How can a small protein hold on to a surface where oily side chains lie right beside charged ones? This site on an acetyltransferase from Clostridium poses that problem. A helix and its neighboring strands display aromatic and aliphatic groups among lysines, arginines and glutamates, and covering the first kind risks stripping water from the second.

The target sequence is: MIIRELQQIDIKKMQKDSKTKVFVIEQDEVTMGCIEMIYDKVSNFLEIRNLWVLEQYQRRGIARKLVKASKGYARFEKAEGITVIIEESNDNAIQFFLKEDFKVWPKNALLQQKATSVLLGFKFSDIYNS

We start from a helical minibinder of 67 residues: QDPVLSFFLRVFNYLDDDDDRLEEFYDFFREVPDKKKVARRFSGNAGDIEEFFELFGNPDFRAKLLQ

Here is the predicted structure of the unmutated complex.
């Protein structure tokens, strides 16, 4: 399995913001999943906008590997951490990110968070004593 | 178009699940002043990542990159 960056021309065809970074995970020319991210220079956080793994490839550590790659990217950007907004009814996704050292954070109106969603955050300083 | 990101992903794929080596690389590479120079030197050919990690075992190589 390898993780690669999706090319900007392909991101543009998906009608995504040009600041969007997409990592795809592939094996034998099959795309098994992806993670979409935007680095917010103002907050200094990397925002996960989407994370999916095809059903037949789930529970194989693929989502974990994608998030692990996003943590590496956040370190290169010298981001303070990573955030993700998840519907509060999506217990499986919430538990997944909690296992990835994300924590539940207070709601933040500046992140355009819906009342039915949960903000999860991961900070490097919480893990590495800086 | 982002050579540093391309280099990172090649390192990530090469080290795979070796978390200790990934952390060692991250802690080192964070301190490299000219990350683009390193990325461009080692991102052009098959085998460049293997070459990087052969050299990475040498403290003199690491010191040179931190200059």
């Amino acid at each position: 399995m390898i993780i690669r960056e999706l090319q900007q021309i392909d991101i543009k065809k998906m009608q995504k913001d040009s600041k969007t970074k997409v990592f795809v995970i592939e094996q034998d020319e099959v795309t098994m999943g992806c993670i979409e991210m935007i680095y917010d220079k103002v907050s200094n956080f990397l925002e996960i906008r989407n994370l999916w793994v095809l059903e037949q490839y789930q529970r194989r550590g693929i989502a974990r590997k994608l998030v692990k790659a996003s943590k590496g990217y956040a370190r290169f950007e010298k981001a303070e951490g990573i955030t993700v907004i998840i519907e509060e009814s999506n217990d499986n996704a919430i538990q997944f990110f909690l296992k990835e050292d994300f924590k539940v954070w207070p709601k933040n109106a500046l992140l355009q968070q819906k009342a039915t969603s949960v903000l999860l955050g991961f900070k490097f300083s919480d893990i590495y004593n800086s | 178009q982002d050579p540093v990101l391309s280099f990172f992903l090649r390192v990530f794929n090469y080290l795979d699940d070796d978390d200790d080596r990934l952390e060692e690389f991250y802690d080192f590479f964070r301190e490299v002043p000219d990350k683009k120079k390193v990325a461009r030197r080692f991102s052009g050919n098959a085998g460049d990542i293997e070459e990087f990690f052969e050299l990475f075992g040498n403290p003199d190589f690491r010191a040179k990159l931190l200059q």

Every structure here is a computed model, and every binding outcome is a prediction drawn from such models rather than a measurement. Each round mutates the parent sequence, meaning the best design so far, and is compared with it.

## Round 1: L5A

What happens when L5A trims a leucine in the binder's first helix to alanine? The design scores above the start and becomes the parent sequence. Leu5 rests against the target's Glu5, Phe23 and Tyr73, whereas Ala5 touches Lys21 and Tyr73. Meanwhile the binder's Gln1, Phe8 and Leu9 gain packing against the target's Gln7, Tyr73 and Ile3, respectively. The smaller side chain may let its neighbors settle closer.

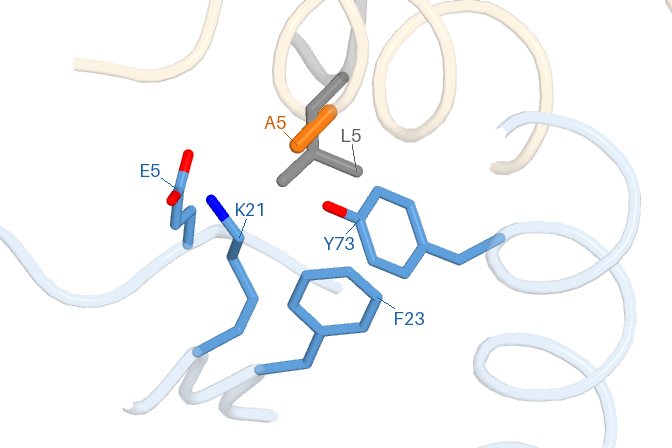
L5A, with the old side chain in gray, the new one in orange, and target residues Glu5, Lys21, Phe23 and Tyr73 in blue. These views use one predicted model apiece and draw its polar contacts as dashes; a bond that most other predictions lack is treated as absent in the text.

## Round 2: F7D and F25W

Suppose F7D puts an acid in the first helix while F25W enlarges a ring in the second: how does the binder fare? It scores far below the parent sequence, and both mutations are dropped. Phe7 only grazes the target's Phe76, and Asp7 makes no lasting contact. Phe25 lies against that same ring, but Trp25 hardly reaches it. Poorer cover of Phe76 or a disturbed binder fold could be responsible, and we cannot separate the two mutations.

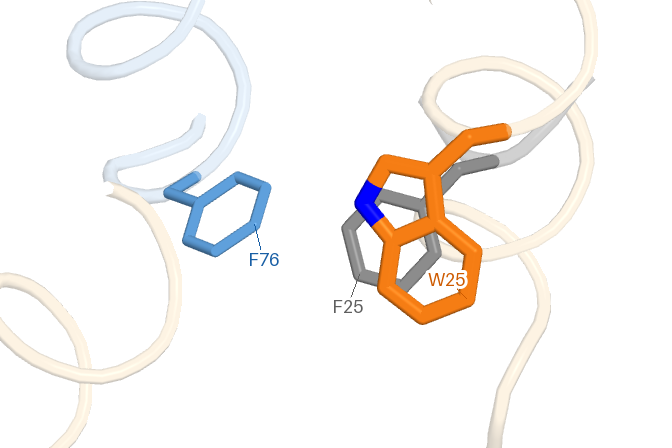
F25W beside the target's Phe76.

## Round 3: F12R and R30W

What if a ring gives way to a charge in the first helix, F12R, and a charge to a ring in the second, R30W? The pair is predicted to impair binding severely and is discarded. Phe12 sits among the target's Ile3, Lys65, Lys68 and Ala69, while Arg30 lies near the target's Arg75. After the change, the binder cannot be placed reliably. An arginine between two lysines is a plausible cause, though the tryptophan may contribute.

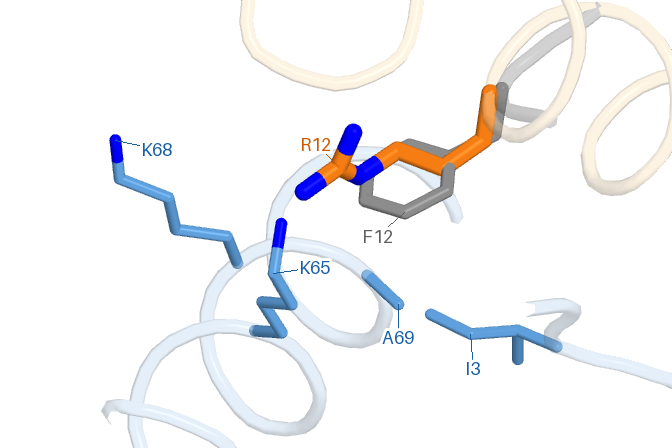
F12R with target residues Ile3, Lys65, Lys68 and Ala69.

## Round 4: F12D and K35F

How about the opposite charge, F12D, together with K35F in the third helix? By the model, this design is far less likely to bind, so the parent sequence stands. The mutations remove the Phe12 ring and a like-charge pairing of the binder's Lys35 with the target's Lys78, and no dependable arrangement emerges. Lysines are greasy along their stems, so the target's Lys65 and Lys68 may offer position 12 a mostly nonpolar seat. Again, the second mutation clouds the inference.

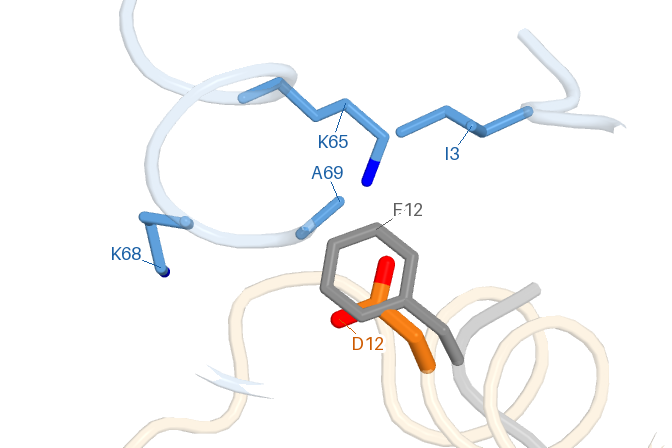
F12D amid the target's Ile3, Lys65, Lys68 and Ala69.

## Round 5: P33R

Does it matter if P33R replaces a loop proline with arginine? The score is essentially unchanged, and the mutation is not kept. Neither residue makes a steady contact with the target. The binder's Gln1 stops packing against the target's Gln7, apparently at little cost.

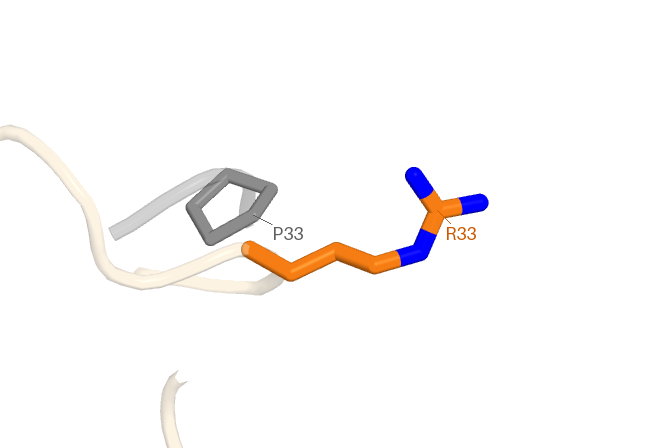
P33R, with no target residue near enough to draw.

## Round 6: Q1L and D2Y

What follows when Q1L and D2Y make the binder's N-terminus more hydrophobic? The result is inferior by the score and is set aside. Gln1 hydrogen-bonds to the target's Gln7, and Asp2 forms a salt bridge with the target's Lys21, though it also lies near Glu77. Neither replacement engages the target steadily. A new hydrogen bond from the binder's Ser6 to the target's Glu5 seems insufficient to offset the loss.

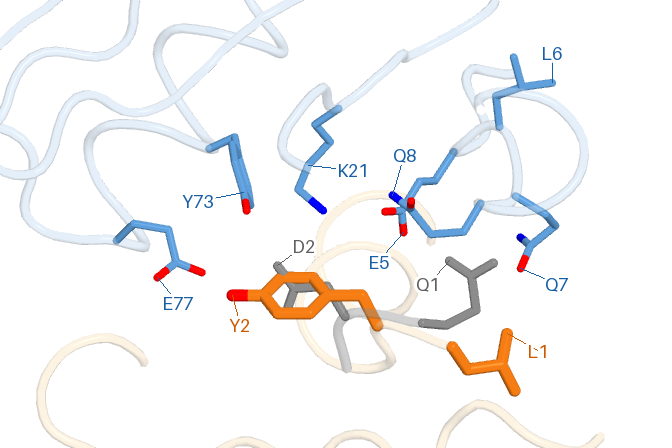
Q1L and D2Y with target residues including Gln7, Lys21 and Glu77.

## Round 7: D16Y

Which suits the loop after the first helix, its aspartate or the tyrosine of D16Y? The tyrosine scores below the parent sequence, so Asp16 stays. Its salt bridge with the target's Lys65 gives way to simple packing against that lysine. Here, pairing with the charge appears to be worth more than laying a ring alongside it.

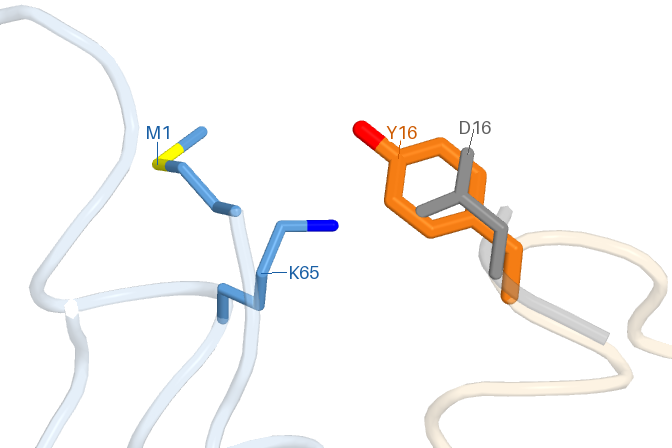
D16Y near the target's Met1 and Lys65.

## Round 8: Y26Q

What should we expect when Y26Q exchanges a ring in the second helix for an amide? Binding is predicted to suffer, and the tyrosine is retained. Tyr26 covers the target's Gly72, Arg75 and Phe76, while Gln26 offers only a hydrogen bond to Arg75. Among other losses, the binder's Glu23 gives up its salt bridge to that arginine. Glycine leaves an open patch on a helix, which a broad ring probably fills better than a flexible polar chain.

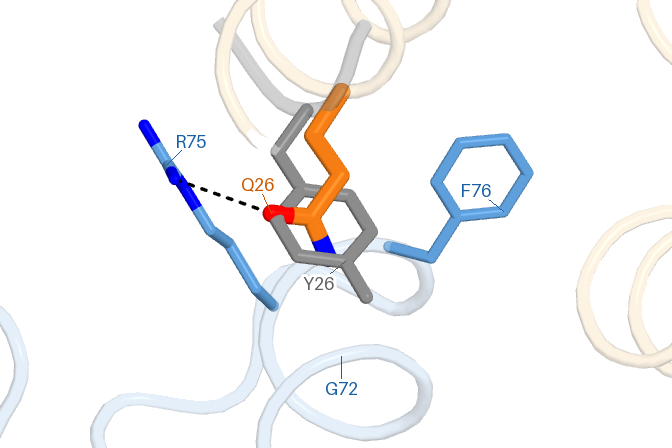
Y26Q with target residues Gly72, Arg75 and Phe76.

## Round 9: F8N

And if a ring becomes an amide in the first helix, through F8N? This design is far inferior by the score and goes no further. Phe8 lies across the target's Ala69, Gly72, Tyr73 and Phe76, but with Asn8 the model finds no trustworthy placement for the binder. The single mutation suggests that this patch needs a nonpolar partner, since burying an amide costs it its hydrogen bonds to water.

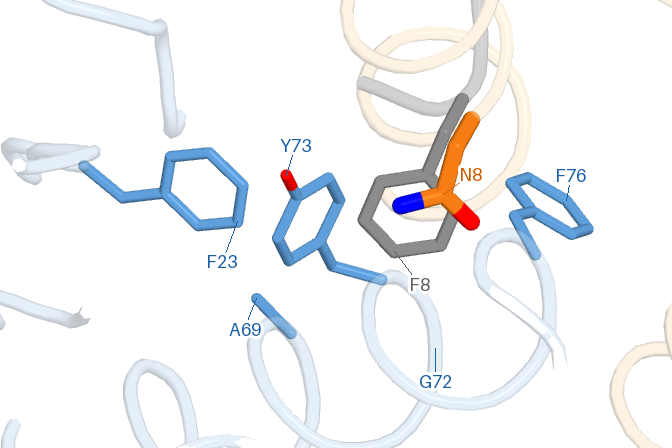
F8N with the target's Phe23, Ala69, Gly72, Tyr73 and Phe76.

## Round 10: L9D and D27E

How does the design respond to L9D in the first helix and D27E in the second? Predicted binding falls sharply, and neither is carried forward. Leu9 rests on the target's strands at Ile3, Arg4, Glu5 and Phe23, and Asp27 pairs with the target's Arg75. The mutant complex is too uncertain for its contacts to be read. Because D27E preserves its charge, suspicion falls on the carboxylate at position 9, although it is not tested alone.

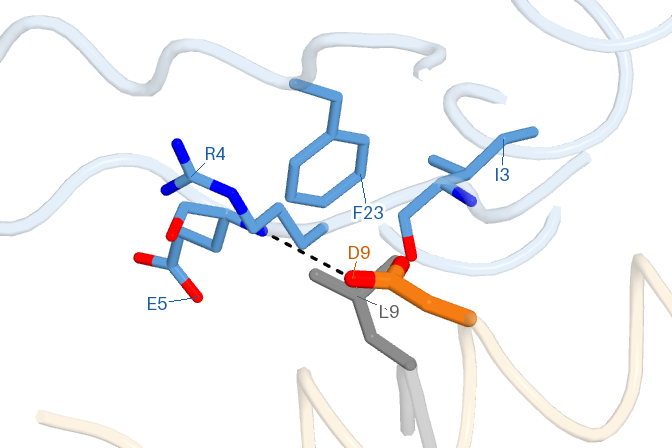
L9D against target residues Ile3, Arg4, Glu5 and Phe23.

## Round 11: E23K

What does a charge reversal in the second helix, E23K, do? It leaves the design less likely to bind, by the model, and Glu23 remains. The glutamate forms a salt bridge with the target's Arg75, whereas the lysine merely brushes Arg75 and Tyr128. The likely explanation is that an attraction is lost and a positive group now faces another.

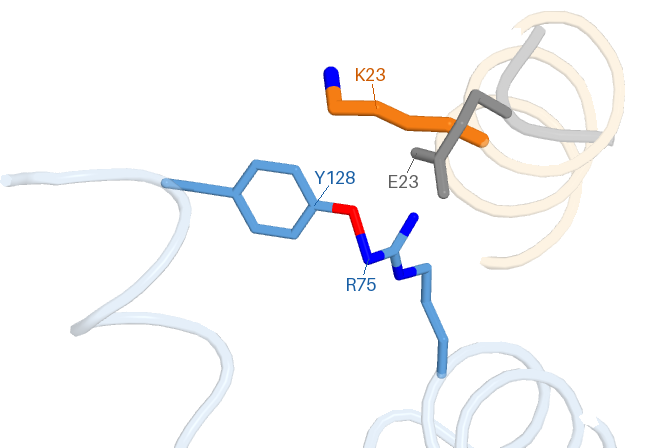
E23K beside the target's Arg75 and Tyr128.

## Round 12: R30L

Farther along that helix, what comes of replacing arginine with leucine in R30L? The mutation is predicted to improve binding and joins L5A in the parent sequence. Arg30 holds its positive charge close to the target's Arg75, while Leu30 nestles against Arg75 and Phe76. The binder's Ala5 loses touch with the target's Lys21, but relief of repulsion and added nonpolar contact probably outweigh that.

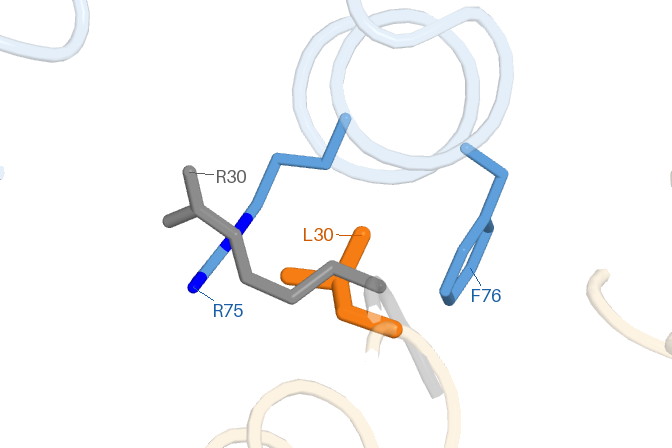
R30L with target residues Arg75 and Phe76.

## Round 13: A63G

Is there any consequence when A63G removes a methyl group from the fifth helix? The design scores about level with the new parent sequence, which is kept. Neither alanine nor glycine has a lasting contact with the target. Glycine generally destabilizes helices, but no such cost is evident here.

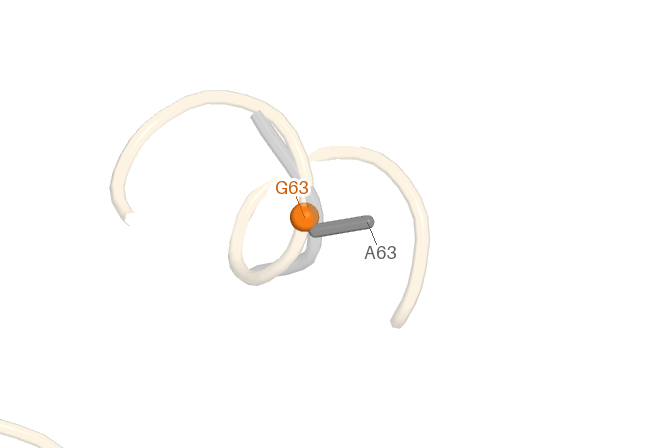
A63G, with no target residue within drawing range.

## Round 14: F8L and D17E

What if F8L puts leucine in the first helix while D17E lengthens an acid in the following loop? Predicted binding stays about the same, and the pair is not adopted. Of the target residues under Phe8, Leu8 keeps only Phe76. Asp17 bridges to the target's Lys65 and Lys68, and Glu17 to Arg64 and Lys65. Elsewhere, the binder's Lys35 gains contact with the target's Phe76, while its Tyr26 leaves Arg75. Leucine may be an adequate nonpolar substitute, or gains and losses may cancel.

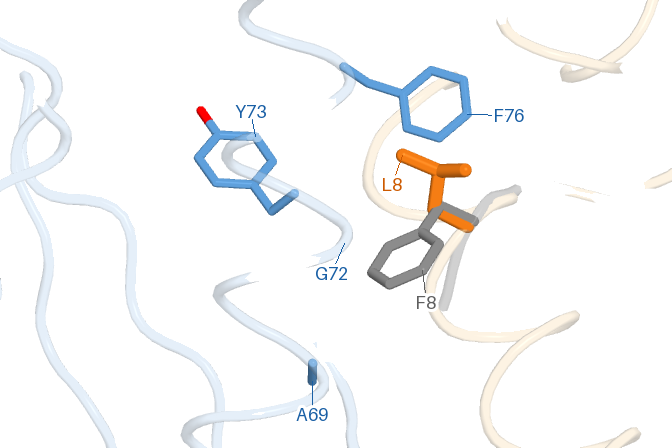
F8L facing the target's Ala69, Gly72, Tyr73 and Phe76.

## Round 15: Q1D

How does an acid at the very first position, Q1D, compare? The score hardly moves, so the parent sequence is unchanged. By now Gln1 only skims the target from Glu5 to Gln8, and Asp1 finds no steady partner. The binder's Asp2 comes near the like-charged target Glu5 without an obvious penalty.

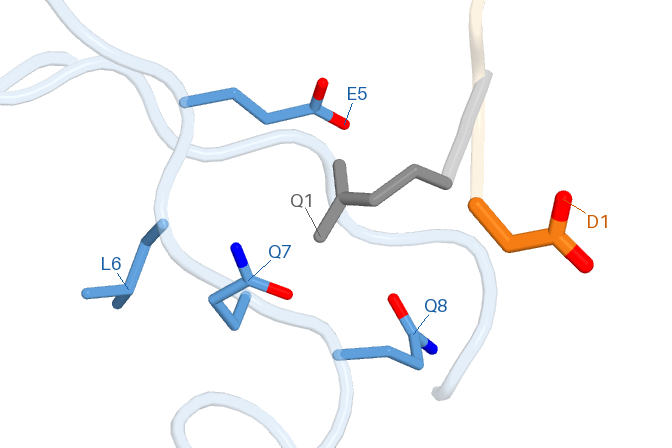
Q1D with target residues Glu5, Leu6, Gln7 and Gln8.

## Round 16: F12Y

What is the effect of adding a hydroxyl to a first-helix ring with F12Y? The design scores far below the parent sequence, and Phe12 stays. Tyr12 still packs against the target's Ile3, Lys68 and Ala69, and trades packing on Lys65 for a hydrogen bond to its backbone. These contacts do not explain so large a drop. Perhaps the seat tolerates polar groups poorly, which would also fit the arginine and aspartate variants.

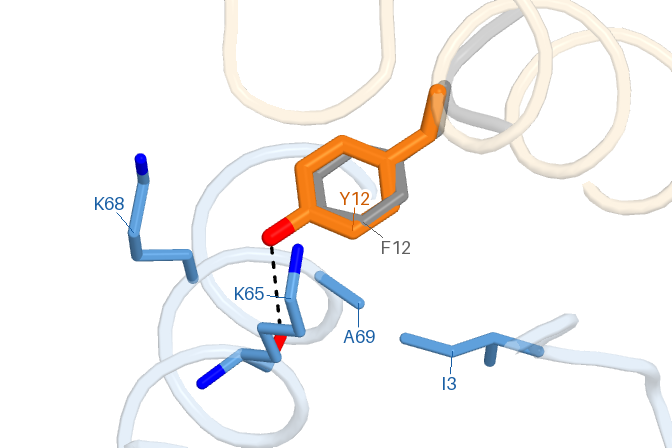
F12Y among the target's Ile3, Lys65, Lys68 and Ala69.

## Round 17: S6D and F29W

Where do S6D in the first helix and F29W in the second take us? The pair is superior by the score, and both enter the parent sequence. Position 6 only grazes the target's Glu5, before and after. Trp29 preserves the packing of Phe29 against the target's Phe76 and adds a hydrogen bond to its backbone, something an indole NH can offer and a phenyl ring cannot.

The binder's Ala5, Phe7 and Phe8 also gain contact with the target's Lys21, Phe76 and Phe23, respectively, while its Leu30 leaves Phe76. Tryptophan has the more visible role, but neither mutation is isolated, so the credit belongs to the pair.

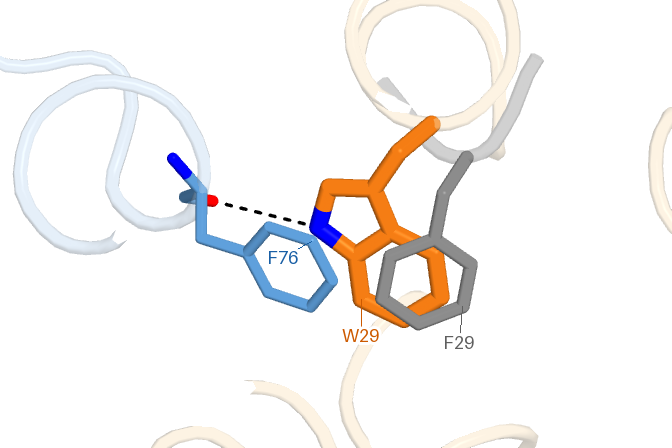
F29W beside the target's Phe76.

## Round 18: E24Q

What happens when E24Q neutralizes an acid in the second helix? By the model, the design is about as likely to bind as before, and the mutation is left out. Unlike its neighbor Glu23, neither Glu24 nor Gln24 engages the target steadily, which probably explains the indifference.

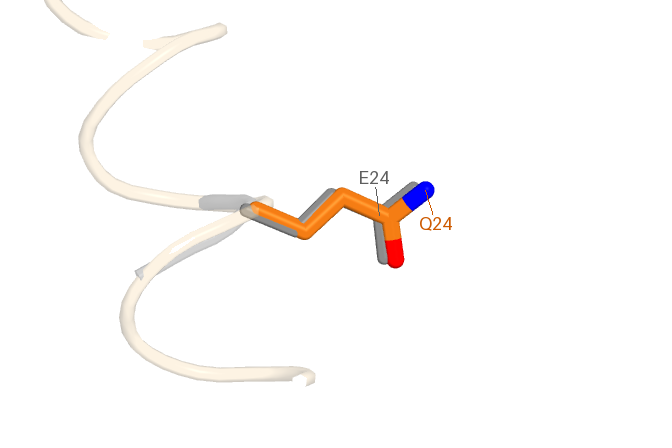
E24Q, with no target residue close enough to show.

## The resulting design

The best design overall comes from round 17, carries L5A, S6D, F29W and R30L, and scores far above the start, with a confidently modeled interface.

Its sequence is: QDPVADFFLRVFNYLDDDDDRLEEFYDFWLEVPDKKKVARRFSGNAGDIEEFFELFGNPDFRAKLLQ

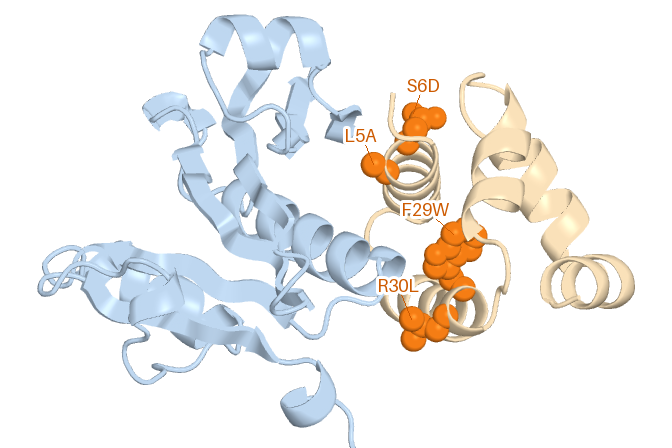
The whole final complex, with the target in pale blue, the binder in pale orange, and side chains that differ from the start as orange spheres.

So what does this target want from a binder? The predictions favor a nonpolar face on the first helix, with Phe8 and Phe12 against the target's helix and Leu9 on its strands. Position 12 appears especially strict, since even tyrosine fares badly, while position 8 accepts leucine, at least alongside D17E. At position 5, the small alanine is preferred to leucine. On the second helix, the favored design gathers Phe25, Tyr26 and Trp29 around the target's Phe76 and has leucine at position 30, which ends up against the target's Lys78.

Around this center, the predictions favor acids facing the target's positive charges. The binder's Asp16, Asp17 and Asp19 meet Lys65 and Lys68, its Glu23 and Asp27 meet Arg75, and its Asp2 meets Lys21, with single mutations supporting the acids at 16 and 23. The changes tried alone at binder positions 1, 24, 33 and 63 make little difference. What the predictions advise against is putting polar or charged groups in the nonpolar center, giving up the ring at position 26, breaking the surrounding salt bridges, or setting a positive side chain beside the target's Arg75.